# A nanobody against an MmcQ/YjbR family protein

The target was an MmcQ/YjbR family DNA-binding protein from a Chloroflexota bacterium, or possibly one domain of it.

Target: MTDRSNGHGPSDLAAAVELAVAGLDDVERREAESAVEFARAGRVFAVVEGQSASYRLTPAVARAALGTPDTTPSQRGSDWVTFRPLTLDRFALDRAIAWLESAWRKAAT

Starting nanobody, numbered sequentially along the chain: QVQLQESGGGLVQAGGSLRLSCAASGNKRGLKILGWYRQAPGKEREFVAAINVNGTTLYADSVKGRFTISRDNAKNTVYLQMNSLKPEDTAVYYCASIIGGYWGQGTQVTVSS

A model of the two together, with the target as the first chain:
Amino acid sequence: MTDRSNGHGPSDLAAAVELAVAGLDDVERREAESAVEFARAGRVFAVVEGQSASYRLTPAVARAALGTPDTTPSQRGSDWVTFRPLTLDRFALDRAIAWLESAWRKAAT
Amino acid sequence: QVQLQESGGGLVQAGGSLRLSCAASGNKRGLKILGWYRQAPGKEREFVAAINVNGTTLYADSVKGRFTISRDNAKNTVYLQMNSLKPEDTAVYYCASIIGGYWGQGTQVTVSS
């Protein structure tokens, strides 16, 4: 493991997602034993668990996301993508926030 | 489009304080999350702090408790108050529009022992 990003603790991604969620309307936050879920109108659209975030995305956005580093398909469902960045740099933050907003928009319906 | 203009860098003795400012302008989305990164010579650029429009903050562990980020939404200006400065805080500090993907030009902070 590299130490080049050691200014970020294990919860940096979680805190970044929380930072971004605070700017979104109509989000319900649910804490569970190992995860924090975010829902809109009862529909869970994002989950932070440990050092990963999972997003429920449209098929097109999910396909594009899976073409970028540190993403994998999610066990949560076929329209879910898991993001586990090794380094939480500006580009990783950009992607985490953009997918959060995309998932939030999808959850409107 | 986001424009970022930094100020307040300089030379300061260890244990001292310095306050950085960044005047931001642009579309609302690009101004929602503003922050600071820094880059020391020979090192990769690293995250320092961020603040969203409603005042929620995020700090790197290395500066938590010593640095405070704040913003004035009427002026769209973000500030970084840096206290208890150490020589390892020496770096070029960049204001950033995190959602917009824009950077300022950077301002040098040098902490002498």

All structures were modelled, and their effects on binding were computed rather than measured.

## CDR2 and its neighbours

The first variant, T57→L in CDR2, was predicted to bind more weakly than the starting design. The binder's T57 had only grazed target L19, and with leucine there was no reliable pose. So marginal a contact did not explain the loss.

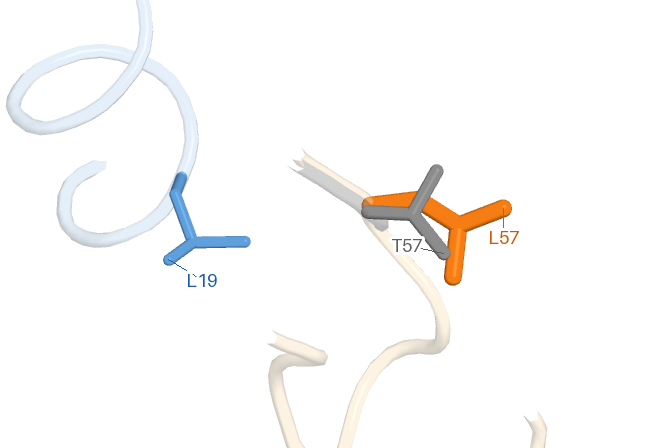
T57→L beside target L19, overlaid on the earlier pose, with the old side chain gray, the new one orange and target residues blue. The close-ups each come from a single predicted structure, whose polar contacts are dashed; the discussion ignores those that don't recur across predictions.

With I51→T/T56→V/L58→E/G101→N, the predicted grip on the target loosened. The binder's T56 had rested on target L19, and L58 on target A15 and A16, while I51 and G101 made only glancing contact. No dependable pose emerged. Glutamate may have suited the nonpolar alanines poorly, although it was not tested alone.

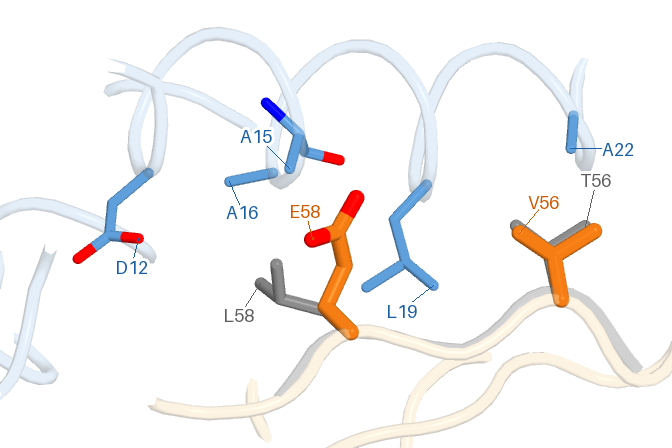
L58→E and T56→V on the earlier pose, near target D12, A15, A16 and L19.

The I33→L variant, in CDR1, showed a computed loss in affinity. Isoleucine had packed against target L19, and the leucine version could not be placed with confidence. The mutation only moved a methyl branch, and the contacts offered no explanation.

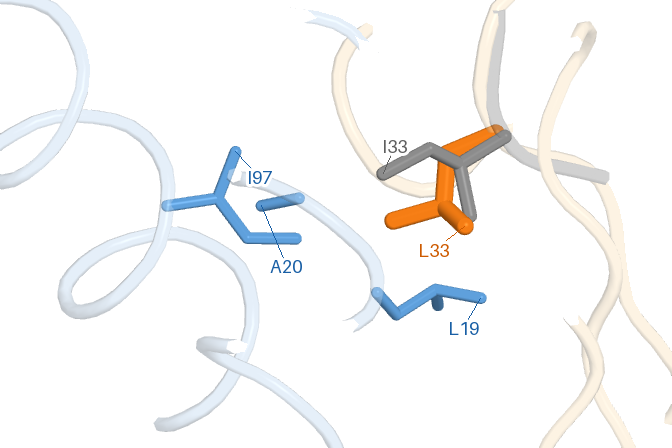
I33→L on the earlier pose, with target L19, A20 and I97.

## CDR1 and CDR3 near target I97 and E101

The R29→Y/N54→K/I98→M/I99→M variant was predicted to be a worse binder than the running best, still the starting design. The binder's R29 had formed a salt bridge with target E101, and N54 a hydrogen bond to the backbone of target A22. In CDR3, I99 had leaned on target I97, which I98 only brushed. The new pose was uncertain, and no single mutation could be blamed.

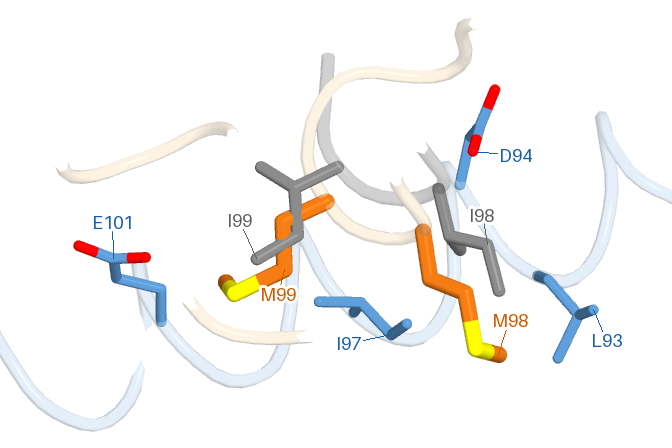
I98→M and I99→M with target L93, D94, I97 and E101.

Versus the running best, R29→F/N52→A/I99→F was probably the stronger binder, and it was carried forward. The pose shifted. Where isoleucine had packed only on target I97, the binder's F99 spread across target A20, G23, L24, I97 and E101. F29 lay against target E101 in place of the salt bridge. A52 gave up asparagine's packing and backbone hydrogen bond at target L19 and settled on target A22, while the binder's D61 gained a salt bridge with target R4. Broader nonpolar packing plausibly outweighed the lost polar bonds, but the credit belonged to the set.

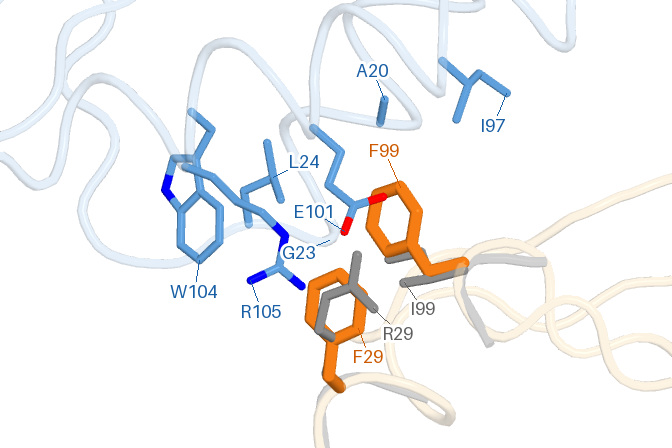
I99→F and R29→F near target A20, G23, L24, I97, E101 and W104, with the old binder laid onto the new pose.

## The target helix from A15 to G23

The modelled grip of A52→L/N54→H/L58→I loosened sharply. The binder's A52 had sat against target A22, with N54 at its fringe, and L58 had covered target A15, A16, L19 and L93. No credible pose remained. Leucine may have been too large for the space alanine occupied, though the other mutations could also have contributed.

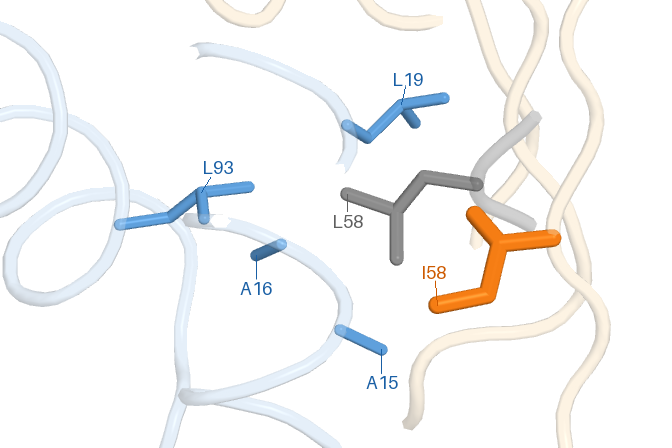
L58→I with target A15, A16, L19 and L93.

For F29→Y/I51→V/A52→V/T56→S, the prediction was a large loss in affinity, with no trustworthy pose. The binder's F29 had contacted target E101, A52 target A22, and T56 both target L19 and A22; I51 was peripheral. Position 52 had again grown in a variant that fared badly, which suggested limited room without proving it.

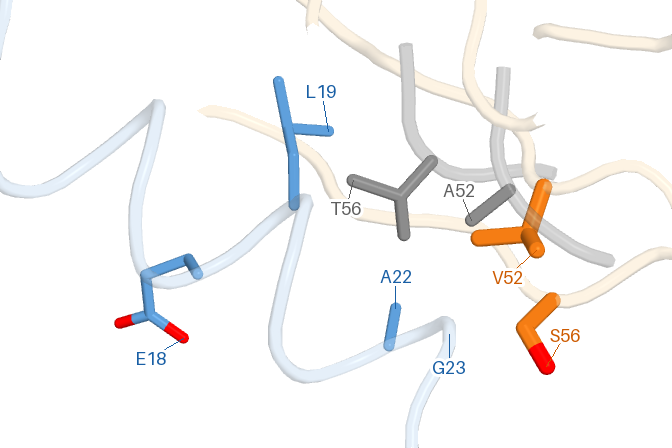
A52→V and T56→S with target E18, L19, A22 and G23.

The K32→Y/I33→V/I51→S/L58→Y variant was expected to be a far worse binder than the running best. The binder's K32 had lain on target G23 and formed a salt bridge with target D25, which uncharged tyrosine could not reproduce. I33, which had met target L19, A20 and G23, became smaller, and L58 became bulkier over its nonpolar patch. With the pose unresolved, these effects could not be separated.

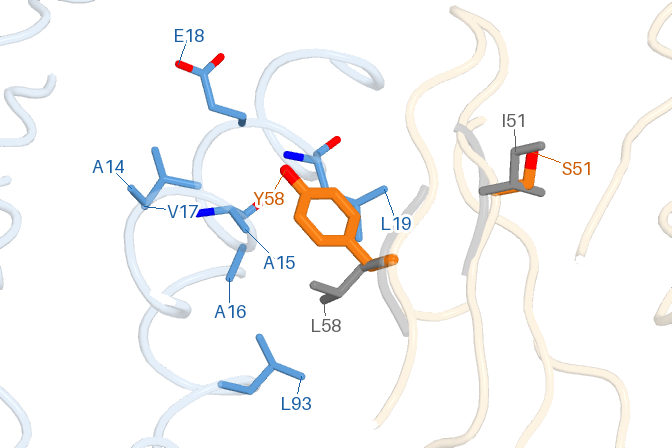
L58→Y and I51→S on the earlier pose, near target A15, A16, L19 and L93.

Against the running best, I33→F/A50→Y/V53→T was probably much the weaker binder. The binder's I33 had fitted against the helix, while A50 and V53 just reached target L19 and A22, respectively. The variant had no convincing pose. Aromatic rings at 33 and 50 may have crowded target L19, which both positions faced.

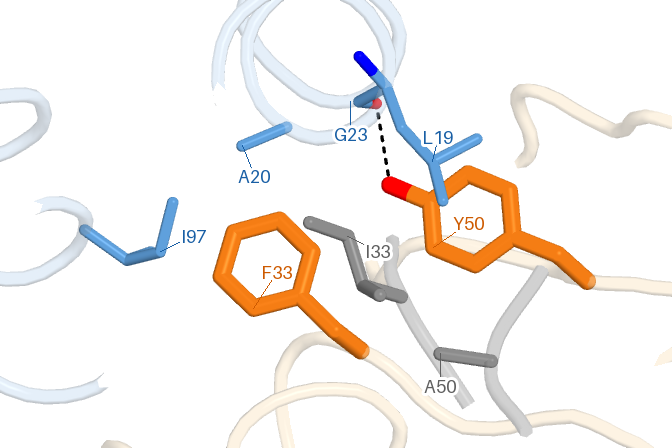
I33→F and A50→Y with target L19, A20, G23 and I97.

With T56→L alone, the computed grip loosened greatly. Threonine had packed against target L19 and A22, and the leucine variant found no reliable pose. Leucine would ordinarily suit such nonpolar neighbours, so the contacts left the result unexplained.

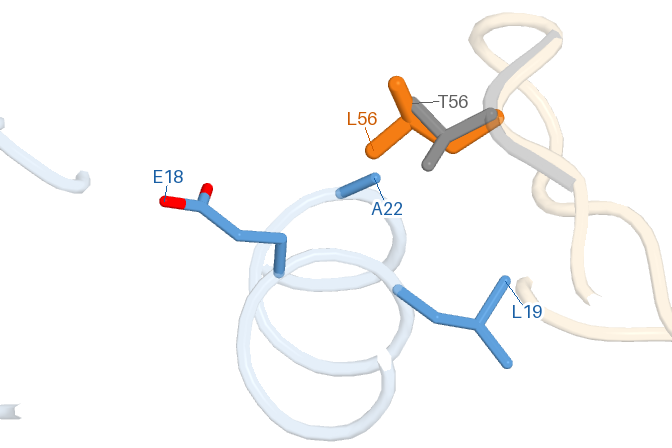
T56→L on the earlier pose, with target E18, L19 and A22.

The I33→L mutation, tried again on the current design, brought a large predicted gain in affinity and became part of the running best. Leucine itself packed only on target L19, whereas isoleucine had also covered target A20 and G23. The gains appeared at the binder's F29, which now reached target L24, W104 and R105. Leucine may have let CDR1 seat its aromatic ring more fully. That would also fit the earlier loss with this mutation, when position 29 was still arginine.

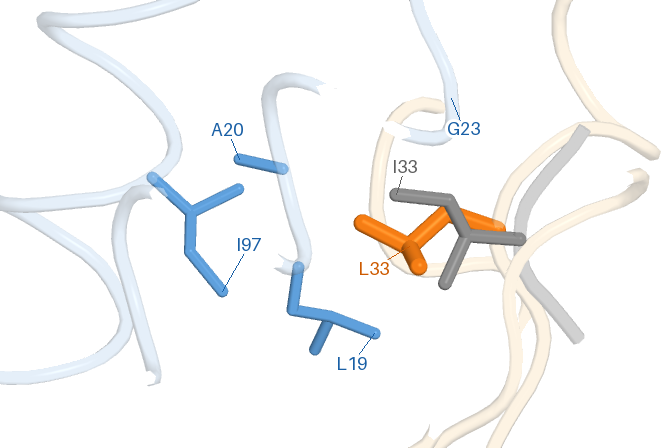
I33→L with target L19, A20, G23 and I97.

## The aromatic contacts and the far end of CDR2

The L33→F/L58→N/Y59→E/F99→Y variant was modelled as a far worse binder than the running best, and its pose was uncertain. The binder's L33 had rested on target L19, and L58 on target P10, A15, A16 and L19, with Y59 skimming target P10. F99 had kept its broad contact around target L24 and I97. Polar groups at 58 and 99 may have been costly to bury, and a ring at 33 may have been too bulky.

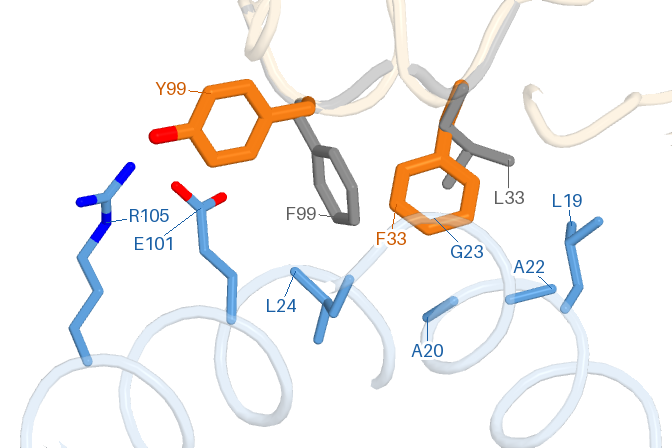
F99→Y and L33→F on the earlier pose, near target L19, A20, G23, L24 and E101.

Versus the running best, F29→Y/N54→D/L58→D/Y59→D was probably much weaker, and it adopted a different pose. The binder's F29 had packed against target L24, E101, W104 and R105; Y29 instead made a hydrogen bond to the backbone of target A98. Position 54 moved from target A22 to the edge of target R90, position 58 left its patch for target F91, and D59 had no stable contact. The added acids may have disfavored the largely nonpolar helix face.

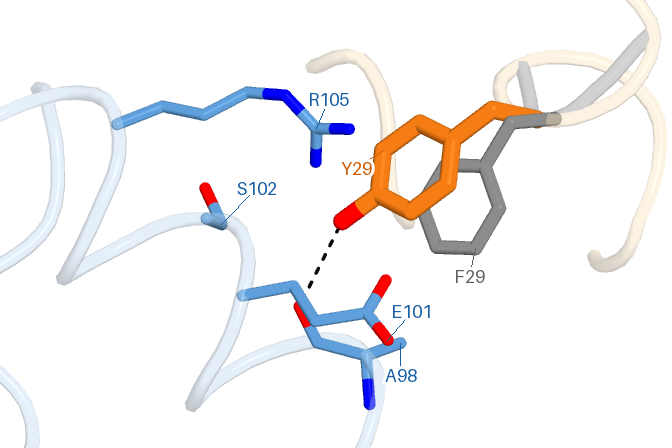
F29→Y with target A98, E101, S102 and R105, with the old binder laid onto the new pose.

## Around target L19, A22 and D25

The predicted grip of K32→R/V53→I/T56→L/I98→L tightened, and this variant became the running best. The binder's R32 kept lysine's contact with target G23 and salt bridge with target D25, and added a hydrogen bond to the G23 backbone. Arginine's guanidinium group can serve several acceptors at once. L56 packed on target E18 and A22, where threonine had met L19 and A22. I53 stayed peripheral, and L98 remained on target I97.

Elsewhere, the binder's L33 gained target A20 and I97, while F29 lost target R105, A50 drew back from target L19, and D61 lost a hydrogen bond to target S11. No mutation was isolated, but T56→L, unfavorable alone on an earlier design, was evidently tolerated here.

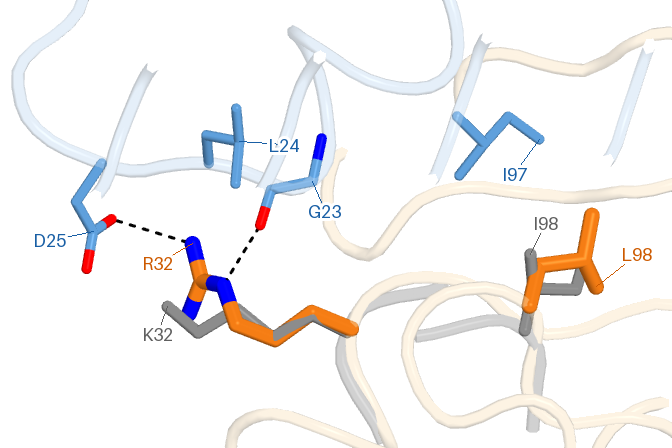
K32→R and I98→L with target G23, L24, D25 and I97.

The L56→I variant showed essentially no change in computed affinity and was not kept. Isoleucine exchanged target E18 for L19 while retaining A22, and the binder's D61 regained its hydrogen bond to target S11. In this setting, either isomer seemed to cover the helix adequately.

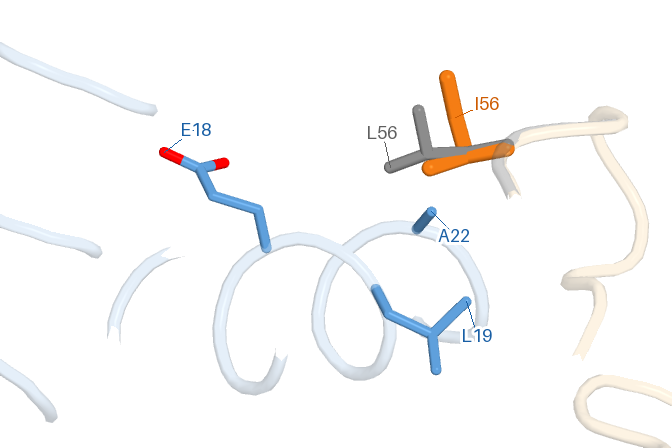
L56→I with target E18, L19 and A22.

The A50→T variant was predicted to be a worse binder than the running best. Threonine packed on target L19, which alanine had only grazed, and the binder's L56 also reached that residue, but N54 lost target A22. The larger, partly polar side chain may have nudged CDR2 out of its preferred fit.

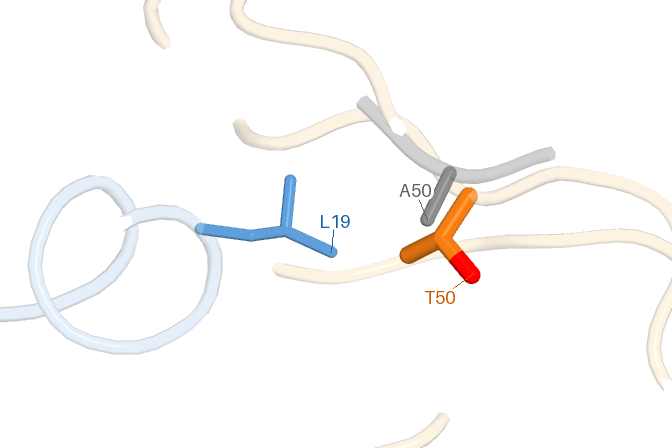
A50→T beside target L19.

## What the target wants from a binder

The best design carried R29→F/K32→R/I33→L/N52→A/V53→I/T56→L/I98→L/I99→F. It had a confidently modelled interface and was predicted to bind far better than the start.

Final nanobody: QVQLQESGGGLVQAGGSLRLSCAASGNKFGLRLLGWYRQAPGKEREFVAAIAINGLTLYADSVKGRFTISRDNAKNTVYLQMNSLKPEDTAVYYCASLFGGYWGQGTQVTVSS

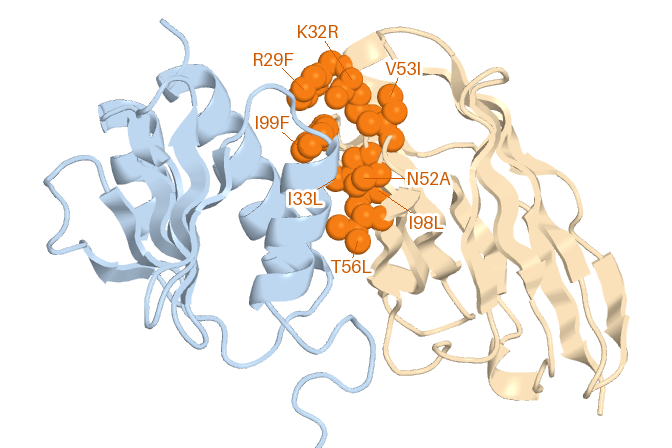
The final complex, with the target pale blue, the binder pale orange and side chains that differ from the start as orange spheres.

The predictions favored nonpolar coverage of the target's helices. The binder's F99 spanned target A20, G23, L24, I97 and E101, and F29 lay on target L24, E101 and W104. Leucines suited binder position 33, against target L19, A20 and I97, and position 58, against target P10, A15, A16 and L19. In the final setting, binder position 56 accepted leucine or isoleucine beside target A22, and L98 rested on target I97.

At the margin, the models favored a basic residue at binder position 32, with arginine engaging target D25 and the G23 backbone. The unchanged framework also took part: the binder's Y37 and R45 met target R90, Y37 formed a hydrogen bond with target D94, and F47 packed on target L93.

The predictions argued for keeping alanine at binder positions 50 and 52, and against polar or acidic residues at 58, an aromatic ring at 33, and tyrosine at 29 or 99. Except at position 50, these warnings rested on combined mutations and were tentative. Leucine at 33 and 56 appeared in both losing and winning variants, so a side chain was best judged together with its neighbours.